# Nanobody design against a DUF2846 domain-containing protein from Frateuria aurantia

Target sequence: MIKQALMASAVLGLAACAQPAQHTYVHDAVSSRLFLYQPSSDGSAVLDVVRANGLFGGGCATELKIDGRVVAQFQQGERASFHLVPGSHRLEARHFGACKAGSVSLTAELDAGRHPTLAIGSHGESLGWVPAGQS

Starting nanobody, numbered sequentially rather than by an antibody scheme: QVQLVESGGGLVRPGGSLRLSCAASGSFGDFFSTGWYRQAPGKQRELVARIFDDDFTFYADSVKGRFTISRDNAKNAVYLQMNSLKPEDTAVYYCNALKLDYDRKQYWGQGTQVTVSS

Backbone model:
């Protein structure tokens, strides 16, 4: 019953303010920044990748490696699809250029007939799966 | 700064062969993945073949079994041997080098025309 009870109402508003610019345009990556796994004959599993837009990190590109090989360099707001054999794949994103070096990785199990979307953070600092139906 | 110069393009009949060369002012043997792209009129530029610093090679489906990419580090060059050429191989062919070290820069040649026609 004290003055601090009014602070609880402000907490709900803070969650909304923490969201990045989710409605920023996403477009196909320029083909000259795609290096591997573009033909559909490279595999029946499809991995969709998008690098998020954001207020910061626009001076950095993100290098994507799959199974130890560089497959693309993403600018903010770019997407591309990769055709891989079904099975286990090691994915790594590392940003470079005007930003500090850093990398994140995960292992993905990819299946034929599914098109999961992997999101790279706007600064290239994270990898996360986009929930189904929002890709 | 690396500069790339393609050569070996030209006019050839269907079924013929050409060998494209990509020469660099810097070394290919250190920290590069090198590839060939092509662009036909009205189409997007597409990856044709790529060779990595460990000699792993990649080919587009449309050229597998007909084209061979190779590297000669002593001559600082990458080659694309193009056999059994078809009219649909007609395009400008571009050499690309991706520096795999700290700066990860890409370098492009100016392109060489390949025309396959009778």

All structures and outcomes here are model predictions, with no experimental testing behind them.

## 1. F58N and L98Y

In the starting nanobody, F58 in CDR2 rests against target L36, P39 and D42, while L98 in CDR3 touches target F35 and V70. The mutant comes out behind in the prediction, so the start remains the current lead. No reliable pose emerges, which leaves it unclear whether losing the ring at 58 or adding bulk at 98 is responsible.

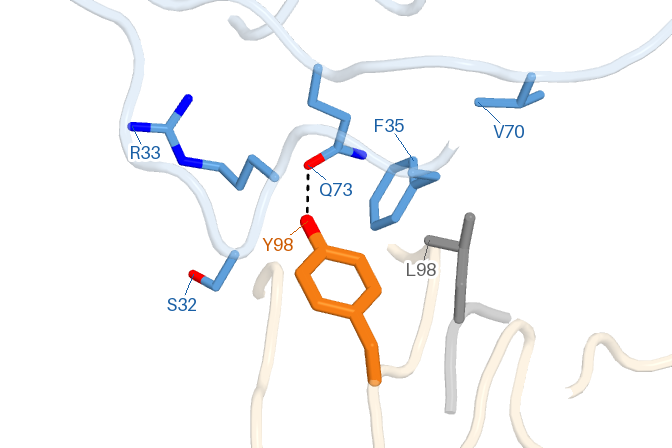
L98Y near target F35, V70 and Q73, with the old side chain gray, the new one orange and target residues blue. Dashes in these pictures mark polar contacts in a single prediction; the discussion ignores those that don't recur across predictions.

## 2. F58Y and Q106L

F58 lies against target L36, P39 and D42. Q106 in CDR3 touches target F35 and hydrogen-bonds to Q73 and the S32 backbone. Predicted binding is greatly improved, and this mutant becomes the current lead.

Y58 contacts target L36 and Q38, and L106 lies against F35 and Q73. Framework D61 loses a hydrogen bond to target S41, while framework K64 gains one to S40. Leucine may suit the greasy face of F35 better than glutamine does, though neither swap is tested alone.

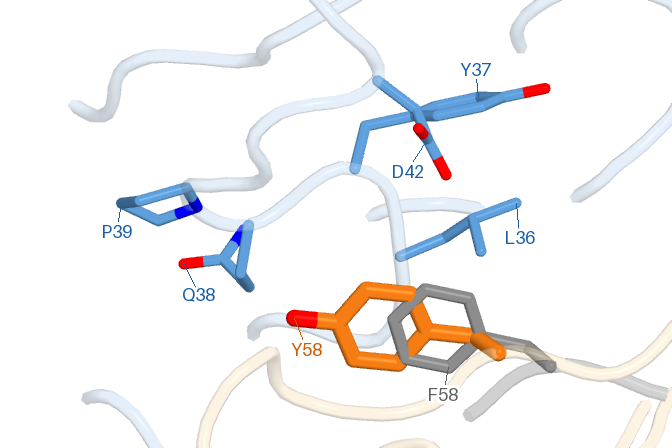
F58Y beside target L36, Y37, Q38, P39 and D42.

## 3. F52L and D103L

F52 in CDR2 sits against target L36 and R69, and D103 in CDR3 only grazes target F96. The mutant falls far behind the current lead in the prediction and is dropped. Its placement on the target is uncertain. Since F52 has the closer contacts, the loss of its flat ring is a plausible cause.

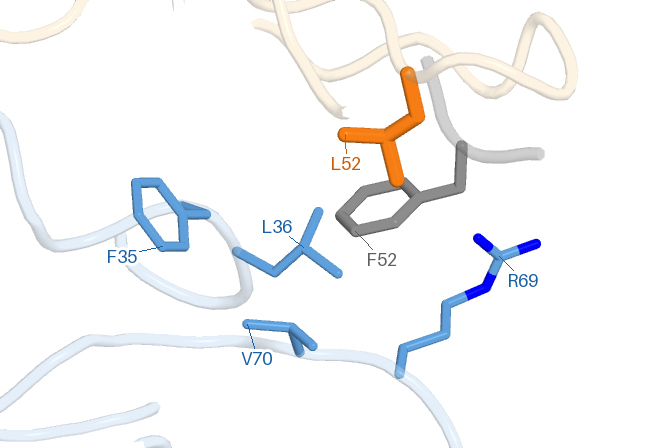
F52L with target F35, L36, R69 and V70.

## 4. Y102F and R104K

Both positions are in CDR3. Y102 touches target A101 and makes a backbone hydrogen bond to R94. R104 lies against target E63 and F96, forms a salt bridge with E63 and bonds through its backbone to Q73, although the positive K65 and R94 are close by. Predicted binding is reduced, and the current lead stands.

K104 keeps the favorable contacts and avoids the nearby like charges, but F102 merely brushes target F96. The lost contacts at 102 may be the cost, or lysine may be an imperfect substitute for arginine's broad charged group.

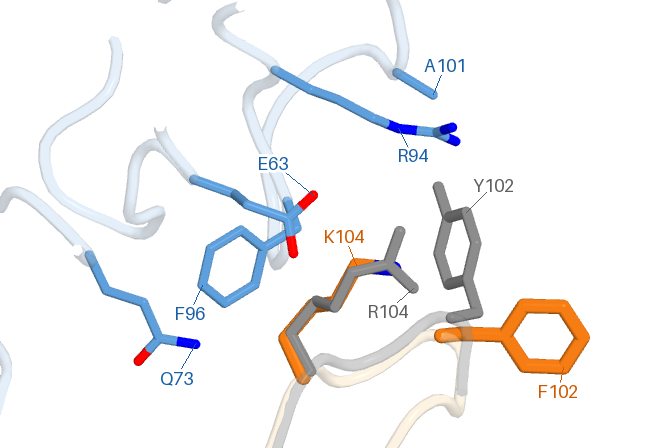
R104K and Y102F among target E63, Q73, R94, F96 and A101.

## 5. F56Y and R104W

F56 in CDR2 contacts target L36 and R69, while R104 pairs with target E63 and touches F96. Predicted binding is sharply reduced, so neither swap is kept. The model finds no dependable pose. Tryptophan cannot form the salt bridge and may be too bulky, but the hydroxyl added at 56 could also contribute.

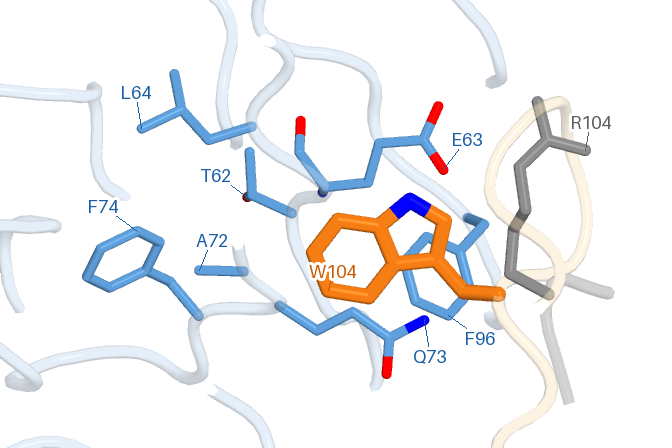
R104W, overlaid on the earlier design's pose, near target E63, Q73 and F96.

## 6. F32E and Y102D

F32 in CDR1 leans on target V70, and Y102 contacts target R94 and A101. This mutant comes out ahead in the prediction and takes over as the current lead.

E32 still touches V70 and adds a hydrogen bond to its backbone, whereas D102 only skims target F96. The new bond may help, as may extra negative charge near a surface carrying K65, R69, R94 and K100.

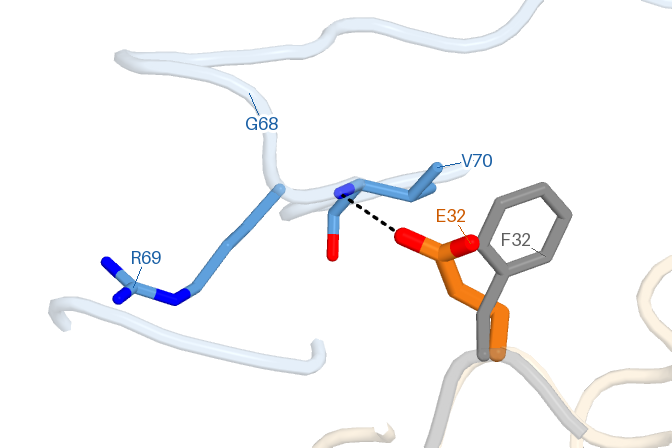
F32E next to target G68, R69 and V70.

## 7. L98G and R104F

L98 covers target F35 and V70, and R104 contacts target E63, Q73 and F96. The prediction puts the mutant behind the current lead, and it is set aside.

G98 has no lasting contact with the target. F104 turns toward F35 and V70, keeping the backbone bond to Q73 but leaving E63 and F96. A ring on the patch that L98 vacates apparently does not make up for the lost leucine and salt bridge.

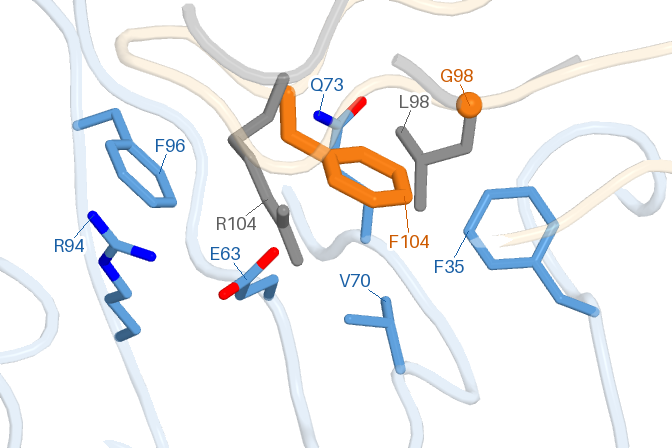
R104F and L98G with target F35, E63, V70, Q73 and F96.

## 8. E32Y and L98I

E32 touches target V70 and bonds to its backbone, while L98 contacts target F35 and V70. Predicted binding is essentially unchanged, so the current lead stays.

Y32 retains the V70 contacts and also bonds to the target G68 backbone. I98 touches only F35. Elsewhere the nanobody gains hydrogen bonds to target F35, Q38 and S41, but R104 leaves F96. Gains and losses may cancel, and negative charge at 32 seems dispensable.

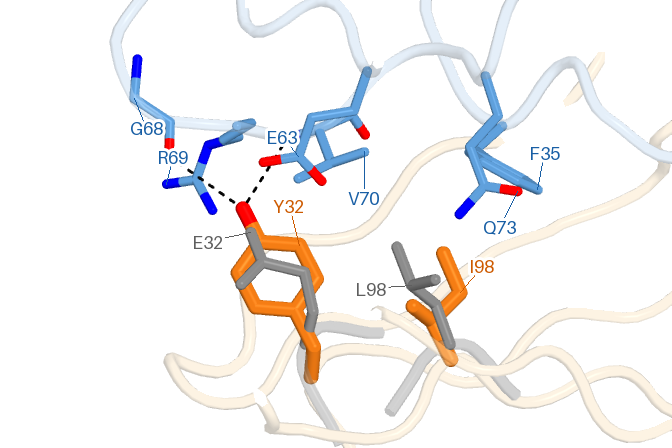
E32Y and L98I near target F35, G68, R69 and V70.

## 9. D54S and F56D

In CDR2, D54 forms a salt bridge with target R69, and F56 rests on target L36 and R69. The mutant comes out far behind in the prediction and is discarded.

D56 takes over the salt bridge, S54 hardly reaches R69, and nanobody D61 loses its bond to target S40. Charge pairing alone appears insufficient here, probably because the ring's cover over L36 and R69 is gone.

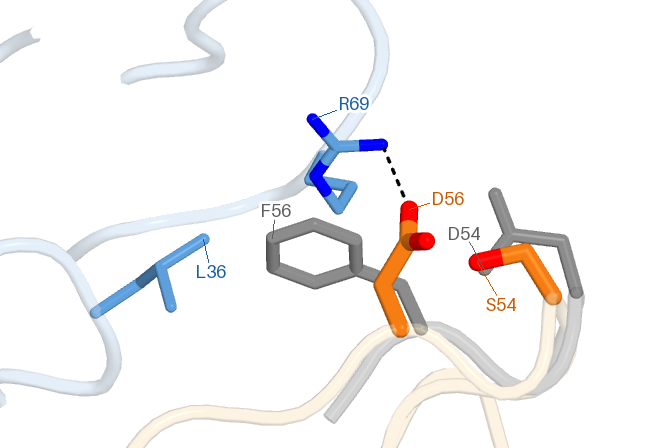
F56D and D54S beside target L36 and R69.

## 10. F52I and L106F

F52 contacts target L36 and R69, and L106 sits on target F35. Predicted binding is much reduced, leaving the current lead in place.

I52 reaches the same partners, and F106 touches F35 and Q73. Despite some new CDR2 contacts, nanobody D54 loses its salt bridge to R69 and E32 lets go of V70. Either altered shape may shift the loops away from this target strand.

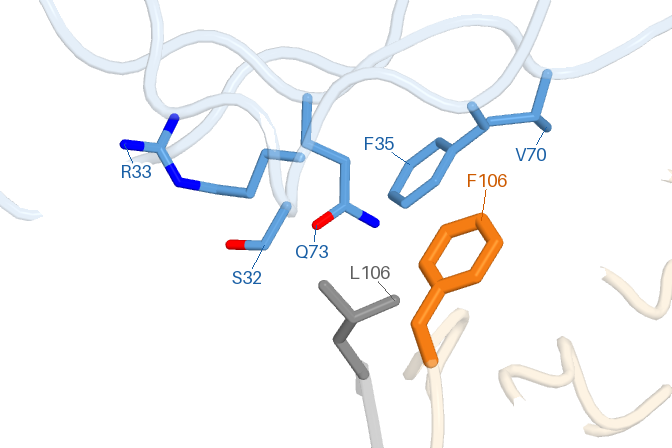
L106F with target S32, R33, F35 and Q73.

## 11. F56I and R104G

F56 spans target L36 and R69, while R104 contacts target E63, Q73 and F96. The mutant trails the current lead in the prediction and is not kept.

I56 touches only R69, and G104 retains just the backbone bond to Q73. Nanobody D103 moves against target F96, but that seems too little to replace the E63 salt bridge and the L36 contact.

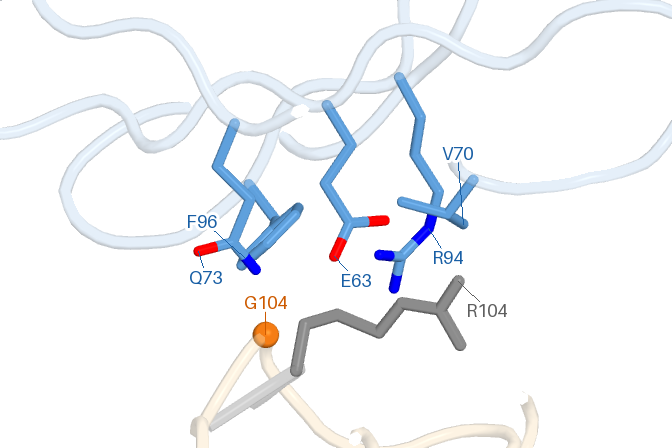
R104G near target E63, Q73, R94 and F96.

## 12. L98I and K99S

L98 touches target F35 and V70, whereas its CDR3 neighbor K99 makes no persistent target contact. Predicted binding is improved, and both swaps enter the current lead.

I98 contacts only F35, and S99 stays clear of the target. Nanobody R50 gains a hydrogen bond to the F35 backbone, and D102 gains a salt bridge with target K100. L98I gives no net gain alongside E32Y, which hints that K99S matters, perhaps by removing positive charge or adjusting the loop.

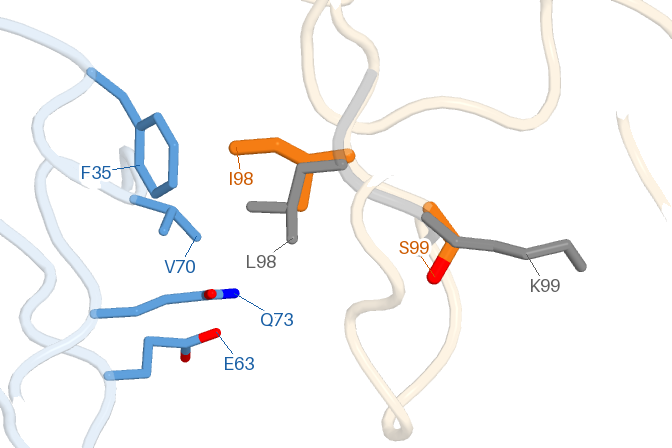
L98I and K99S with target F35, E63, V70 and Q73.

## 13. R50T and D103Y

R50 in CDR2 lies against target F35 and bonds to its backbone, while D103 lightly touches target F96 and G97. With these swaps predicted binding is reduced, and the current lead holds.

T50 keeps the hydrogen bond but loses the packing, and Y103 gains no firm contact. Nanobody E32 trades its V70 backbone bond for a salt bridge with target K65. Threonine may be too short to cover F35, and losing the acid at 103 could add to the cost.

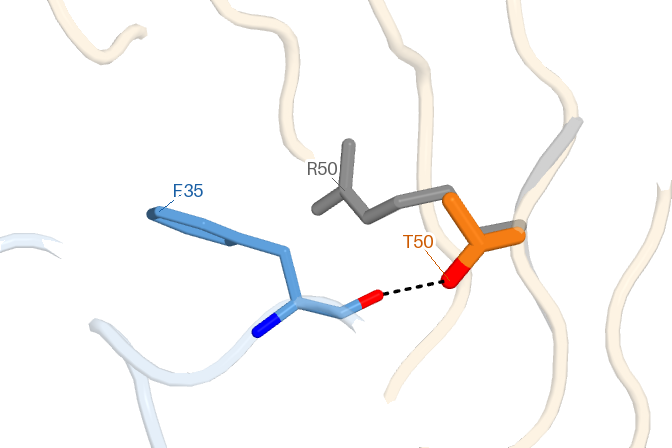
R50T beside target F35.

## 14. F52Y and R104P

F52 rests on target L36 and R69, and R104 engages target E63, Q73 and F96. The mutant comes out behind in the prediction, so it is dropped.

Y52 keeps its partners and adds a bond to the target V70 backbone. P104 touches only F96, and nanobody D102 loses its salt bridge to K100. Proline is the likelier culprit, since it has neither a charge for E63 nor a backbone NH to donate.

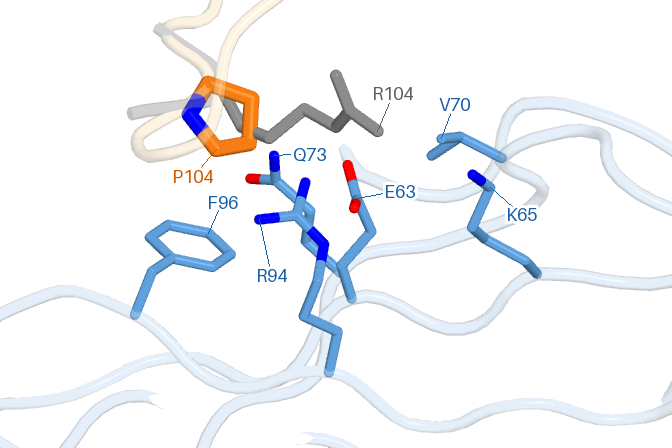
R104P among target E63, Q73, R94 and F96.

## 15. R50Y and Y58T

R50 contacts target F35, and Y58 lies along target L36 and Y37. Predicted binding is heavily reduced, and the current lead is retained. No trustworthy pose is available to explain it. As with F58N, a small polar residue replaces the ring at 58, which suggests that the ring matters, although both mutants carry a second swap.

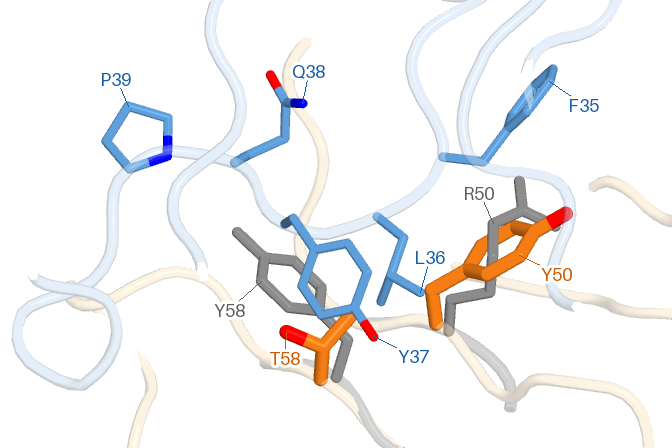
Y58T and R50Y, overlaid on the earlier design's pose, with target F35, L36, Y37 and Q38.

## 16. F52K and D102Y

F52 contacts target L36 and R69, while D102 forms salt bridges with target R94 and K100. The prediction places this mutant far behind, and neither swap is carried forward.

K52 leaves L36 and touches only R69, a like charge. Y102 just brushes target F96 and G97, and nanobody E32, R50 and D61 lose hydrogen bonds. Both swaps probably worsen the match to a positively charged surface.

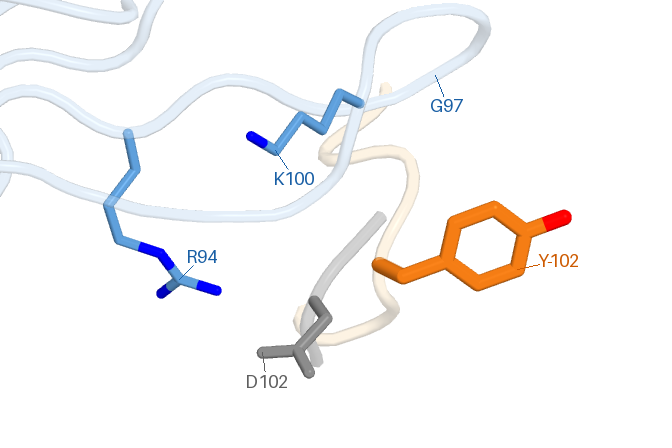
D102Y near target R94, G97 and K100.

## The best design

The best design is mutant 12, which carries F32E, F58Y, L98I, K99S, Y102D and Q106L. It comes out far ahead of the start in the prediction, with a confidently modelled interface.

Final sequence: QVQLVESGGGLVRPGGSLRLSCAASGSFGDFESTGWYRQAPGKQRELVARIFDDDFTYYADSVKGRFTISRDNAKNAVYLQMNSLKPEDTAVYYCNAISLDDDRKLYWGQGTQVTVSS

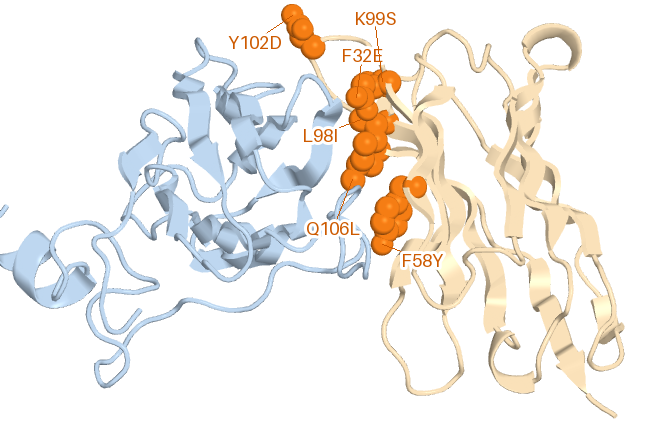
The final complex, with the target pale blue, the nanobody pale orange and side chains that differ from the start shown as orange spheres.

## What this target wants from a binder

The predictions favor hydrophobic cover over target F35 and L36. For F35, that means medium aliphatic side chains at nanobody 98 and 106, together with framework L47 and the long R50. For L36, it means aromatic rings at 52, 56 and 58, with F52 and F56 also lying against target R69.

Around this core, the favored charge pairs are nanobody D54 with target R69, D102 with R94 and K100, and R104 with E63. Position 32 suits a side chain that can touch V70 and bond to its backbone, such as glutamate or tyrosine. Framework D61 and K64 engage the target loop from S40 to D42.

The predictions argue against removing the CDR2 rings, shortening R50, adding aromatic bulk at 98 or 106, and placing positive charge beside target R69. Every mutant that replaces R104 also falls behind. Because the swaps all come in pairs, these preferences are inferences rather than isolated effects.